# Antibody substitutions against a Rhodopseudomonas ferredoxin domain

The surface covered by this antibody Fv includes hydrophobic strand residues, a glycine-rich loop carrying a lysine, and a short helix with a tryptophan. It belongs to a (2Fe-2S) ferredoxin domain-containing protein from Rhodopseudomonas. All structures and binding effects described here were computed rather than measured, so they may be mistaken.

Target sequence: MLICGKCLSKIDGGKKLKQALKAELKRAAAARGGKRPKLVTTSCLGICPKRAVVTASAGTLAWGEYVLVEDRAAANSASKLLDA

Starting Fv: VH: EVQLQQSGPELVQPGASVKISCKTSGYTFTGYNMHWVKQSHGKSLEWIGGIKPGNGSTSYKQSFKDKATLTVDKSSSTAYMELNSLTSEDSAVYYCATDEFSYWGQGTLVTVSA VL: DILLTQSPAILSVSPGERVSFSCRASQSVNLFLHWFQQRINGSPRLLIEYASSLASGIPSRFSGSGSGTDFTLTINSVESEDIADYYCQQAYSTTITFGSGTKLEIK

Predicted structure:
Amino acid sequence: MLICGKCLSKIDGGKKLKQALKAELKRAAAARGGKRPKLVTTSCLGICPKRAVVTASAGTLAWGEYVLVEDRAAANSASKLLDA
Amino acid sequence: EVQLQQSGPELVQPGASVKISCKTSGYTFTGYNMHWVKQSHGKSLEWIGGIKPGNGSTSYKQSFKDKATLTVDKSSSTAYMELNSLTSEDSAVYYCATDEFSYWGQGTLVTVSA
Amino acid sequence: DILLTQSPAILSVSPGERVSFSCRASQSVNLFLHWFQQRINGSPRLLIEYASSLASGIPSRFSGSGSGTDFTLTINSVESEDIADYYCQQAYSTTITFGSGTKLEIK
């Protein structure tokens, strides 16, 4: 899963958001029996929201979808990234 | 242990249809997308399409939209691909793969003879 | 569709040598470039995800690099068990595509 580095740098607590997202993806994958997703930072995904971090995976891009992650919604958004 | 067990080899006539199964175990079936991949003898891998098991939503490579139909049965944790109007060009090994291609089935050989 | 061009088609090296596989995309795939190994009669096996992240259970002699359009898979010391075909894959566009593959042979 890619996460936008520019989005992370624009928000307060971006490092903590990334850490929280990584922890939630690990927890959700363990509950579902899949592999632990890798969270990889890229400089830009081409979408620049004001108060959210853009993420994408093969589970989203094959359907033309991006997932926006807010600080308080990180856990719920992580479940969406794993959901089919 | 995650397992994807595909149905056995198929020997079919031109113009026929075939339906390949991919039975899954060891993970939450609706938690991950299922993909299908074609590999012709001695050639590269070609993505056919994917399906979201939770709602049946599909995404296809354009060249496969009229060839392949992807379905799932949530009650049996099984994904299916149907290939129609078979020609010799459809002779290949077909794979199912899930969890961003981390887990693959063993492959299903389809041979179209005539 | 994004075309992935792998070169060379065949690599022939001696055990213990360093080998590099090239994958070039027809347009940027960001870091959505993955590498797979396929041994004879086997299913594809994920080696590297997101250009440089080593997949679980893959030996550390494998590494990946690159971004955008130019990517490299490297085996720093080839072993006999590494005899296989190697494929790159992009998953950045709505159509997933694979490269043509590079066959690794041991002299």
């Amino acid at each position: 899963m890619l996460i936008c580095g520019k989005c992370l740098s624009k928000i307060d607590g971006g490092k903590k958001l990334k850490q929280a997202l990584k922890a939630e993806l690990k927890r959700a994958a363990a509950a579902r029996g899949g592999k632990r997703p890798k969270l990889v930072t890229t400089s830009c995904l081409g979408i620049c929201p004001k108060r959210a971090v853009v993420t994408a995976s093969a589970g989203t891009l094959a359907w033309g979808e991006y997932v926006l992650v807010e600080d308080r919604a990180a856990a719920n958004s992580a479940s969406k990234l794993l959901d089919a | 242990e995650v397992q994807l067990q595909q149905s056995g080899p198929e020997l079919v006539q031109p113009g026929a249809s075939v339906k390949i199964s991919c039975k899954t175990s060891g993970y939450t079936f609706t938690g991950y997308n299922m993909h299908w991949v074609k590999q012709s003898h001695g050639k590269s891998l070609e993505w056919i399409g994917g399906i979201k098991p939770g709602n049946g939503s599909t995404s296809y490579k354009q060249s496969f939209k009229d060839k392949a139909t992807l379905t799932v049965d949530k009650s049996s944790s099984t994904a299916y691909m149907e290939l129609n109007s078979l020609t010799s060009e459809d002779s290949a090994v077909y794979y199912c793969a899930t969890d961003e291609f981390s887990y693959w089935g063993q492959g299903t050989l389809v041979t179209v003879s005539a | 569709d994004i075309l992935l061009t792998q070169s060379p088609a065949i690599l022939s090296v001696s055990p213990g040598e360093r080998v590099s596989f090239s994958c070039r995309a027809s347009q940027s795939v960001n870091l959505f470039l993955h590498w797979f190994q396929q041994r004879i009669n086997g299913s594809p096996r994920l080696l590297i995800e997101y250009a440089s992240s080593l997949a679980s259970g893959i030996p550390s002699r494998f590494s990946g690099s690159g971004s955008g359009t130019d990517f490299t898979l490297t085996i720093n010391s080839v072993e006999s068990e590494d005899i296989a075909d190697y494929y790159c894959q992009q998953a950045y566009s709505t159509t997933i595509t694979f490269g043509s593959g590079t066959k690794l042979e041991i002299k």

Numbering is sequential along each chain, with antibody residues marked VH or VL. In the starting model, VH mainly covered target R32 to K35 and the area around W63, while VL lay over target L2, V40, T42 and L61. Each variant was compared with the parent sequence, meaning the best design at that point.

## 1. VL N30G

VL N30G, in CDR-L1, was predicted to destabilize the complex severely. The asparagine had rested against target T42 and hydrogen-bonded to both that residue and the backbone of target C44. Glycine made no lasting contact. The size of the loss suggests that the amide anchored this loop, although glycine's extra flexibility may also have contributed.

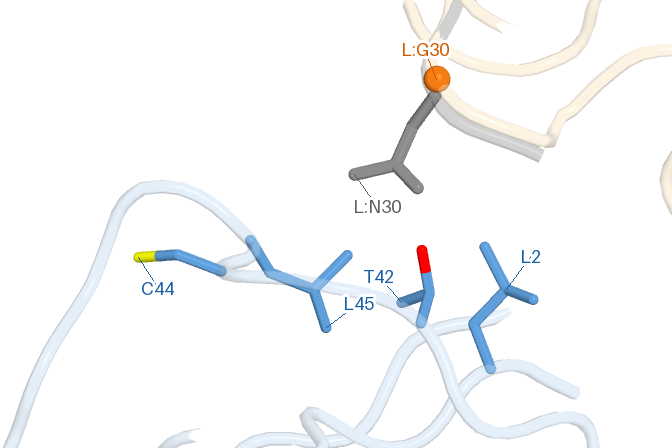
VL N30G is shown near target L2, T42, C44 and L45, with the old side chain in gray, the new residue in orange and the target in blue. Dashes in these pictures mark polar contacts in a single prediction; the text follows the consensus of the predictions, so the two can differ.

## 2. VL L31G

At the next position, VL L31G scored below the parent sequence. Leucine had covered target L2 and T42, both strand residues, and glycine had no side chain to do the same. VH E100 gained contact with target A58, and VL N30 formed a hydrogen bond to target S43, but these apparently could not replace the nonpolar packing. Leucine stayed.

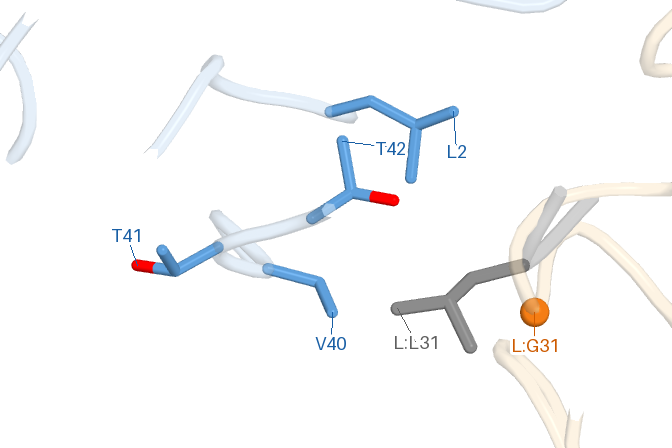
VL L31G is shown beside target L2, V40, T41 and T42.

## 3. VL Y92V

VL Y92V, in CDR-L3, left the predicted binding essentially unchanged. Tyrosine had only grazed target L45 and L61, and valine retained a faint contact with L61. Elsewhere, VH E100 met target A58 and VL T94 met target A62, with no net benefit. The ring seemed to contribute little, and the substitution was not kept.

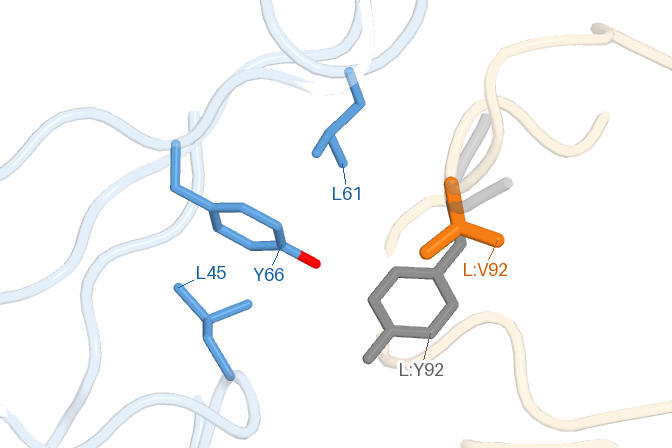
VL Y92V is shown with target L45, L61 and Y66.

## 4. VL Y92L

The predicted effect of VL Y92L was neutral. Leucine brushed target L61 and Y66, where tyrosine had brushed L45 and L61, and VL T94 again reached target A62. With tyrosine, valine and leucine all performing alike, this position probably lay too near the rim for hydrophobic shape to matter. The parent sequence kept its tyrosine.

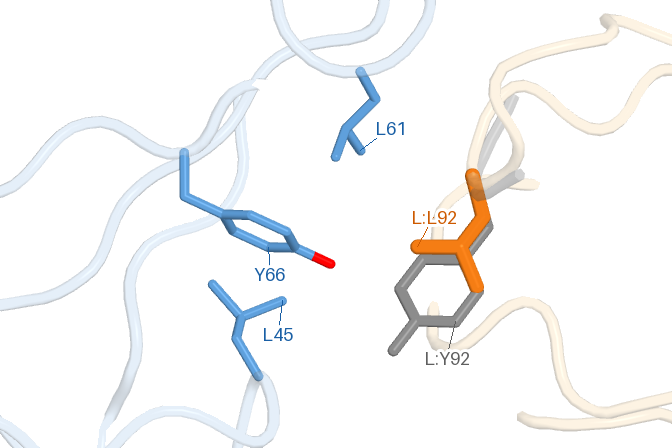
VL Y92L appears alongside target L45, L61 and Y66.

## 5. VL S53V

With VL S53V, in CDR-L2, the design scored level with the parent sequence. Serine had made only glancing contact with target K38, whereas valine settled against it, as a nonpolar group can along the methylene chain of a lysine. However, the backbone hydrogen bond from VL L54 to the same lysine disappeared. The two changes may have cancelled, and serine was retained.

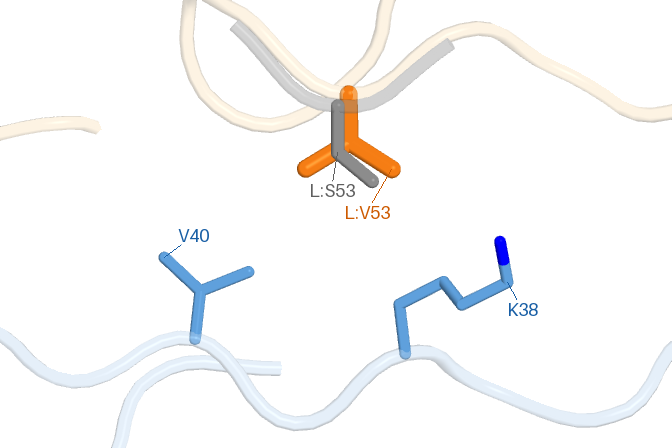
VL S53V is shown next to target K38 and V40.

## 6. VL F32M

The modelled interface improved with VL F32M, in CDR-L1. Phenylalanine had lain against target L2, A56, S57 and L61, and methionine kept these partners except A56. VL L31 also lost contact with target L2, and VH D99 lost its hydrogen bond to the backbone of target K35.

The contacts alone therefore did not explain the gain. One possibility is that a long, flexible side chain fitted this largely nonpolar patch with less strain than a rigid ring. VL M32 became part of the parent sequence.

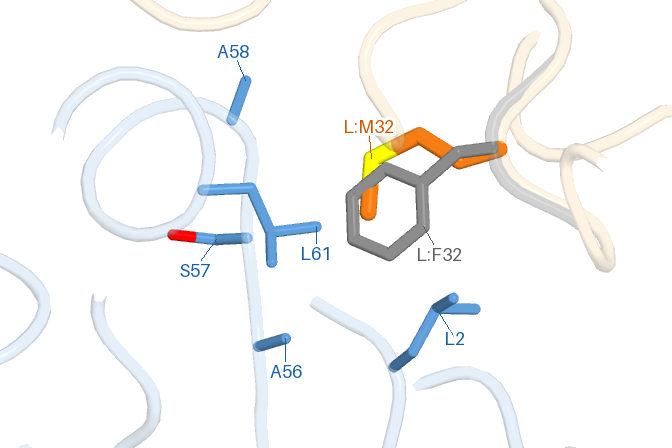
VL F32M is shown among target L2, A56, S57, A58 and L61.

## 7. VL M32I

VL M32I produced a predicted loss against the new parent sequence. Methionine had spanned target L2, S57 and L61, but isoleucine reached only L2. Isoleucine is shorter and branches close to the backbone, so hydrophobicity alone was apparently insufficient. Both phenylalanine and methionine had extended across the patch, which suggests that reach mattered. Methionine remained.

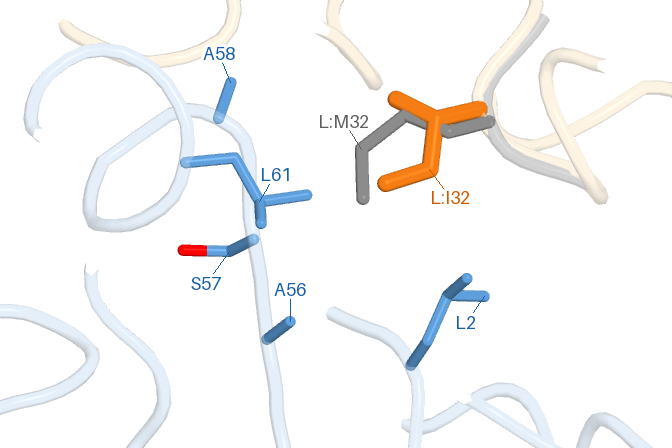
VL M32I is drawn with target L2, A56, S57, A58 and L61.

## 8. VH T58M

VH T58M, in CDR-H2, brought neither a predicted gain nor a loss. Threonine had hydrogen-bonded to target W63 through its backbone, while methionine only skimmed that residue. The longer side chain found no new partner, and the missing bond had no evident cost. The substitution was not carried forward.

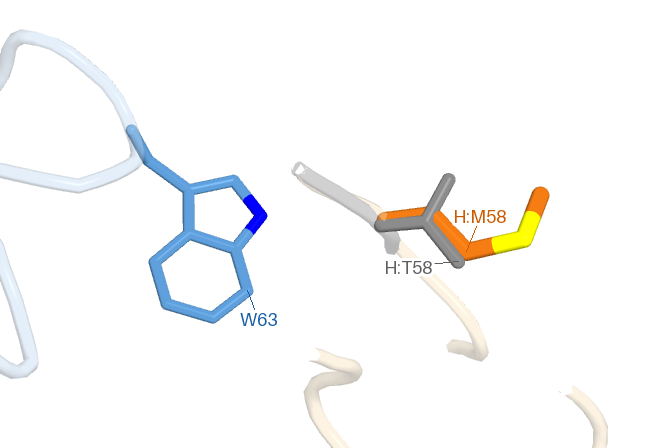
VH T58M is shown beside target W63.

## 9. VH N33P

VH N33P, in CDR-H1, was predicted to stabilize the complex. Asparagine had hydrogen-bonded to the backbone of target G59 and contacted target W63 and A84. Proline gave up that bond, stayed against W63 and met D83 in place of A84. Meanwhile, VH D99 regained its hydrogen bond to the backbone of target K35 and nestled against that lysine.

Proline's nonpolar ring suits a tryptophan neighbour, and its restricted backbone may have steadied the loop. Either effect, or the restored K35 contact, could have accounted for the gain. VH P33 joined VL M32 in the parent sequence.

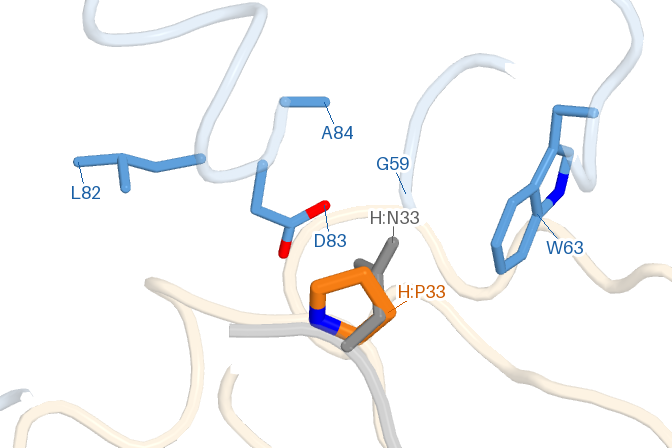
VH N33P is shown with target G59, W63, L82, D83 and A84.

## 10. VL N30Y

The modelled interface deteriorated with VL N30Y. In this parent sequence, asparagine had contacted target L2 and T42 and hydrogen-bonded to T42 and the C44 backbone. Tyrosine surrendered all of that and leaned on target L45 instead, while VL Y92 gained a hydrogen bond to target Y66. Together with the glycine result, this suggested a need for a compact polar group that bulk could not satisfy. Asparagine was kept.

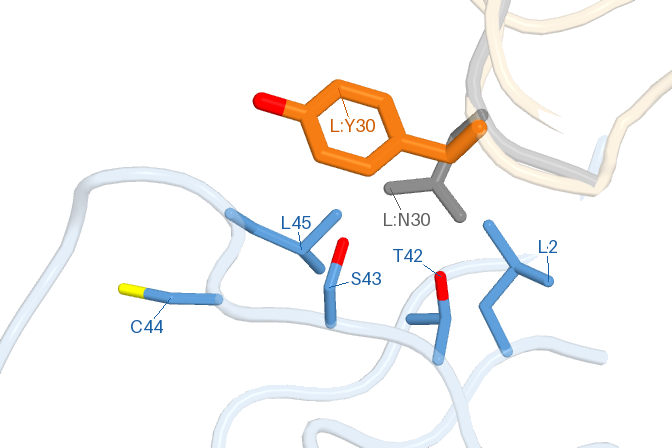
VL N30Y appears with target L2, T42, S43, C44 and L45.

## 11. VH D99P

For VH D99P, in CDR-H3, the predicted effect was negative. Aspartate had sat against target K35 and hydrogen-bonded to its backbone, whereas proline made only marginal contact with target G34 and K35. Proline has neither a carboxylate nor a backbone NH, and it may also have distorted this short loop. What had helped beside the tryptophan did not transfer to this polar site, so aspartate stayed.

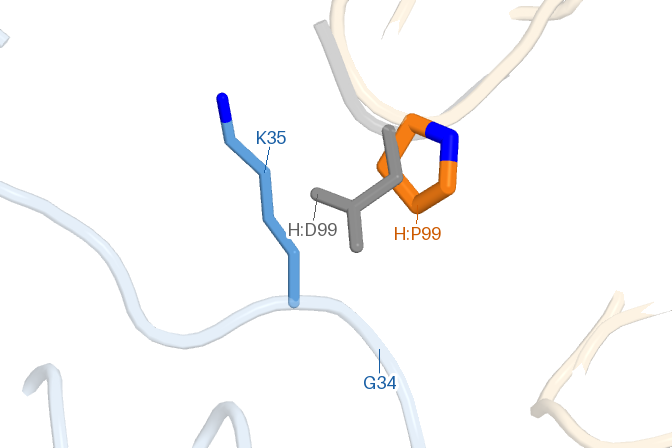
VH D99P is shown near target G34 and K35.

## 12. VH S59G

VH S59G, in CDR-H2, was predicted to destabilize the complex. Serine had hydrogen-bonded to the backbone of target A62 and rested against target W63, but glycine kept only a trace of the W63 contact. VH T58 also lost its backbone bond to W63, and VH P33 shifted from target D83 to A84.

A new hydrogen bond from VL S53 to target K38 and contact between VL T94 and target A62 did not compensate. The small hydroxyl probably helped hold CDR-H2 against the end of the helix, and serine was retained.

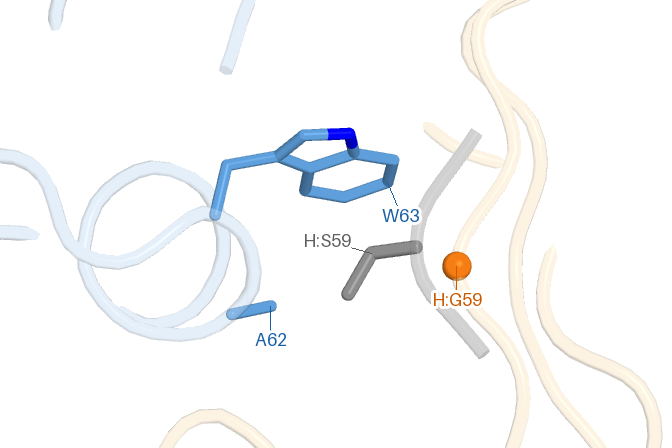
VH S59G is drawn beside target A62 and W63.

## 13. VL L54T

VL L54T, in CDR-L2, made no appreciable difference to the prediction. Leucine and threonine both hydrogen-bonded to target K38 through the antibody backbone, an interaction that need not depend on the side chain. The parent sequence was unchanged.

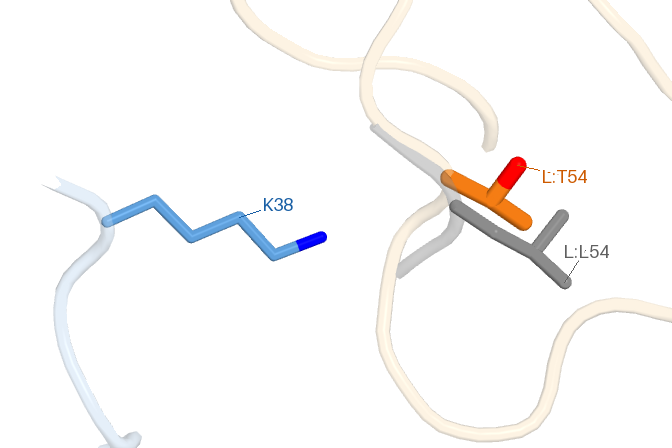
VL L54T is shown with target K38.

## 14. VH T58W

VH T58W scored about the same as the parent sequence. Tryptophan preserved threonine's backbone hydrogen bond to target W63, and VH Y32 picked up contact with target L82. The large indole itself found no partner. As with methionine, the result suggested that this side chain contributed little to the interface, and threonine remained.

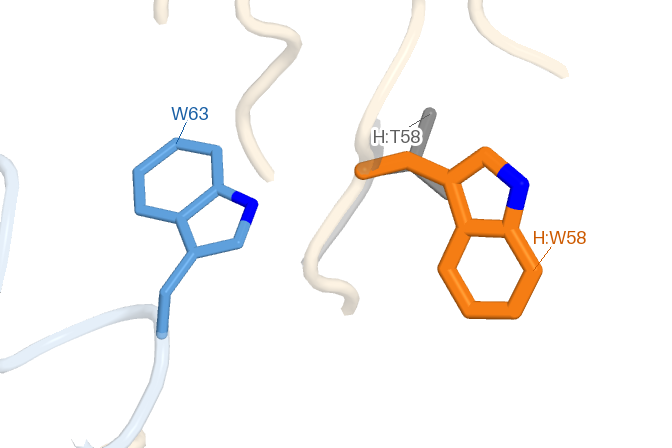
VH T58W appears next to target W63.

## 15. VH I51F

Predicted binding held steady with VH I51F, at the start of CDR-H2. Isoleucine and phenylalanine each came only just within reach of target W63. VH K52 gained a hydrogen bond to the backbone of target G59, and VL I96 contacted target A62, but these additions brought no overall advantage. The substitution was not adopted.

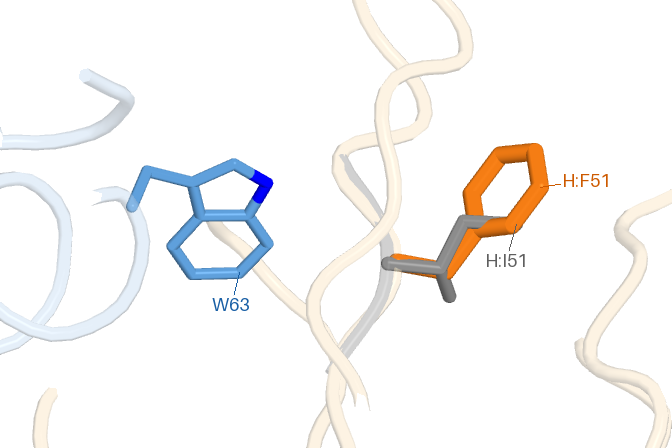
VH I51F is shown near target W63.

## 16. VH Y32N

VH Y32N, in CDR-H1, caused a large predicted loss. Tyrosine had lain against target R32 and G34 and hydrogen-bonded to the G34 backbone, while asparagine held no persistent contact. Further away, VH P33 lost target D83, VH T58 lost its bond to target W63, and VH D99 switched its hydrogen bond from the backbone of target K35 to that of G59.

New contacts from VL M32 to target L61 and from VL S53 to target K38 did not rescue the variant. A glycine-rich loop exposes its backbone to a flat ring, and the shorter asparagine probably could not cover that surface. Tyrosine was kept.

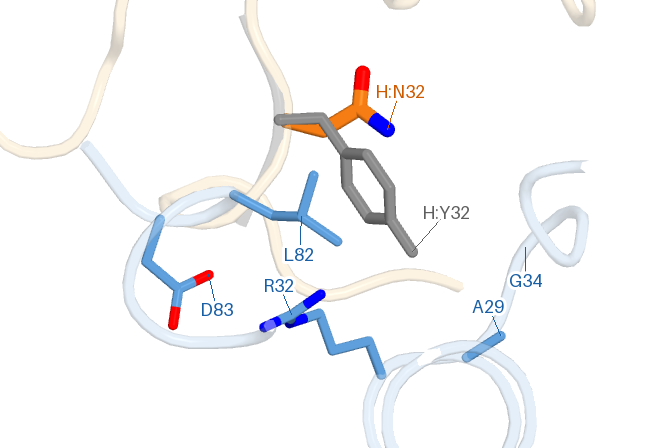
VH Y32N is shown with target A29, R32, G34, L82 and D83.

## The resulting design

The best design overall was variant 9, carrying VL F32M and VH N33P. It scored above the starting Fv, and its interface was modelled with confidence.

Final Fv: VH: EVQLQQSGPELVQPGASVKISCKTSGYTFTGYPMHWVKQSHGKSLEWIGGIKPGNGSTSYKQSFKDKATLTVDKSSSTAYMELNSLTSEDSAVYYCATDEFSYWGQGTLVTVSA VL: DILLTQSPAILSVSPGERVSFSCRASQSVNLMLHWFQQRINGSPRLLIEYASSLASGIPSRFSGSGSGTDFTLTINSVESEDIADYYCQQAYSTTITFGSGTKLEIK

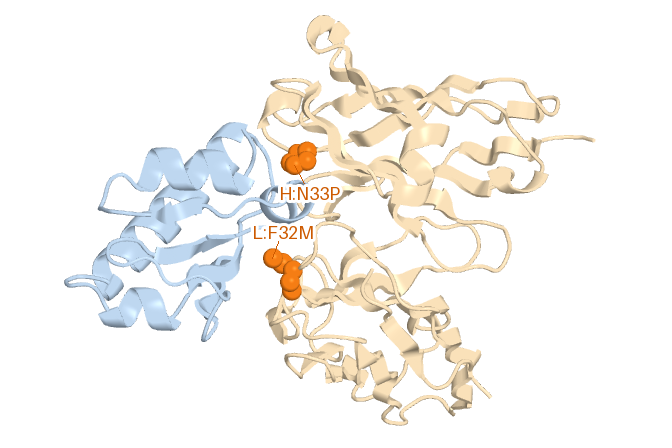
The whole final complex is shown with the target in pale blue, the Fv in pale orange and the side chains that differ from the start as orange spheres.

## What this target wants from a binder

The predictions favor polar groups that meet the target's exposed backbone, supported by well-fitted nonpolar side chains. The most sensitive positions were VH 32, where tyrosine covered target R32 and G34, and VL 30, where asparagine's compact amide bridged target T42 and C44. Aspartate at VH 99 suited target K35, and serine at VH 59 suited target A62 and W63.

For packing, the models favor leucine at VL 31 over target T42, a long, flexible methionine at VL 32 across target L2 and S57, and proline at VH 33 against target W63. The final model also had salt bridges from VH K52 to target E65, from VH E100 to target K35, and from VL E49 to target K35 and K38, though none was tested by substitution.

The substitutions tried at VH 51 and 58 and at VL 53, 54 and 92 offered no predicted benefit. The predictions argue against glycine at VL 30, VL 31 or VH 59, a bulky ring at VL 30, a short branched side chain at VL 32, proline at VH 99, and trading the VH 32 tyrosine for a small polar residue.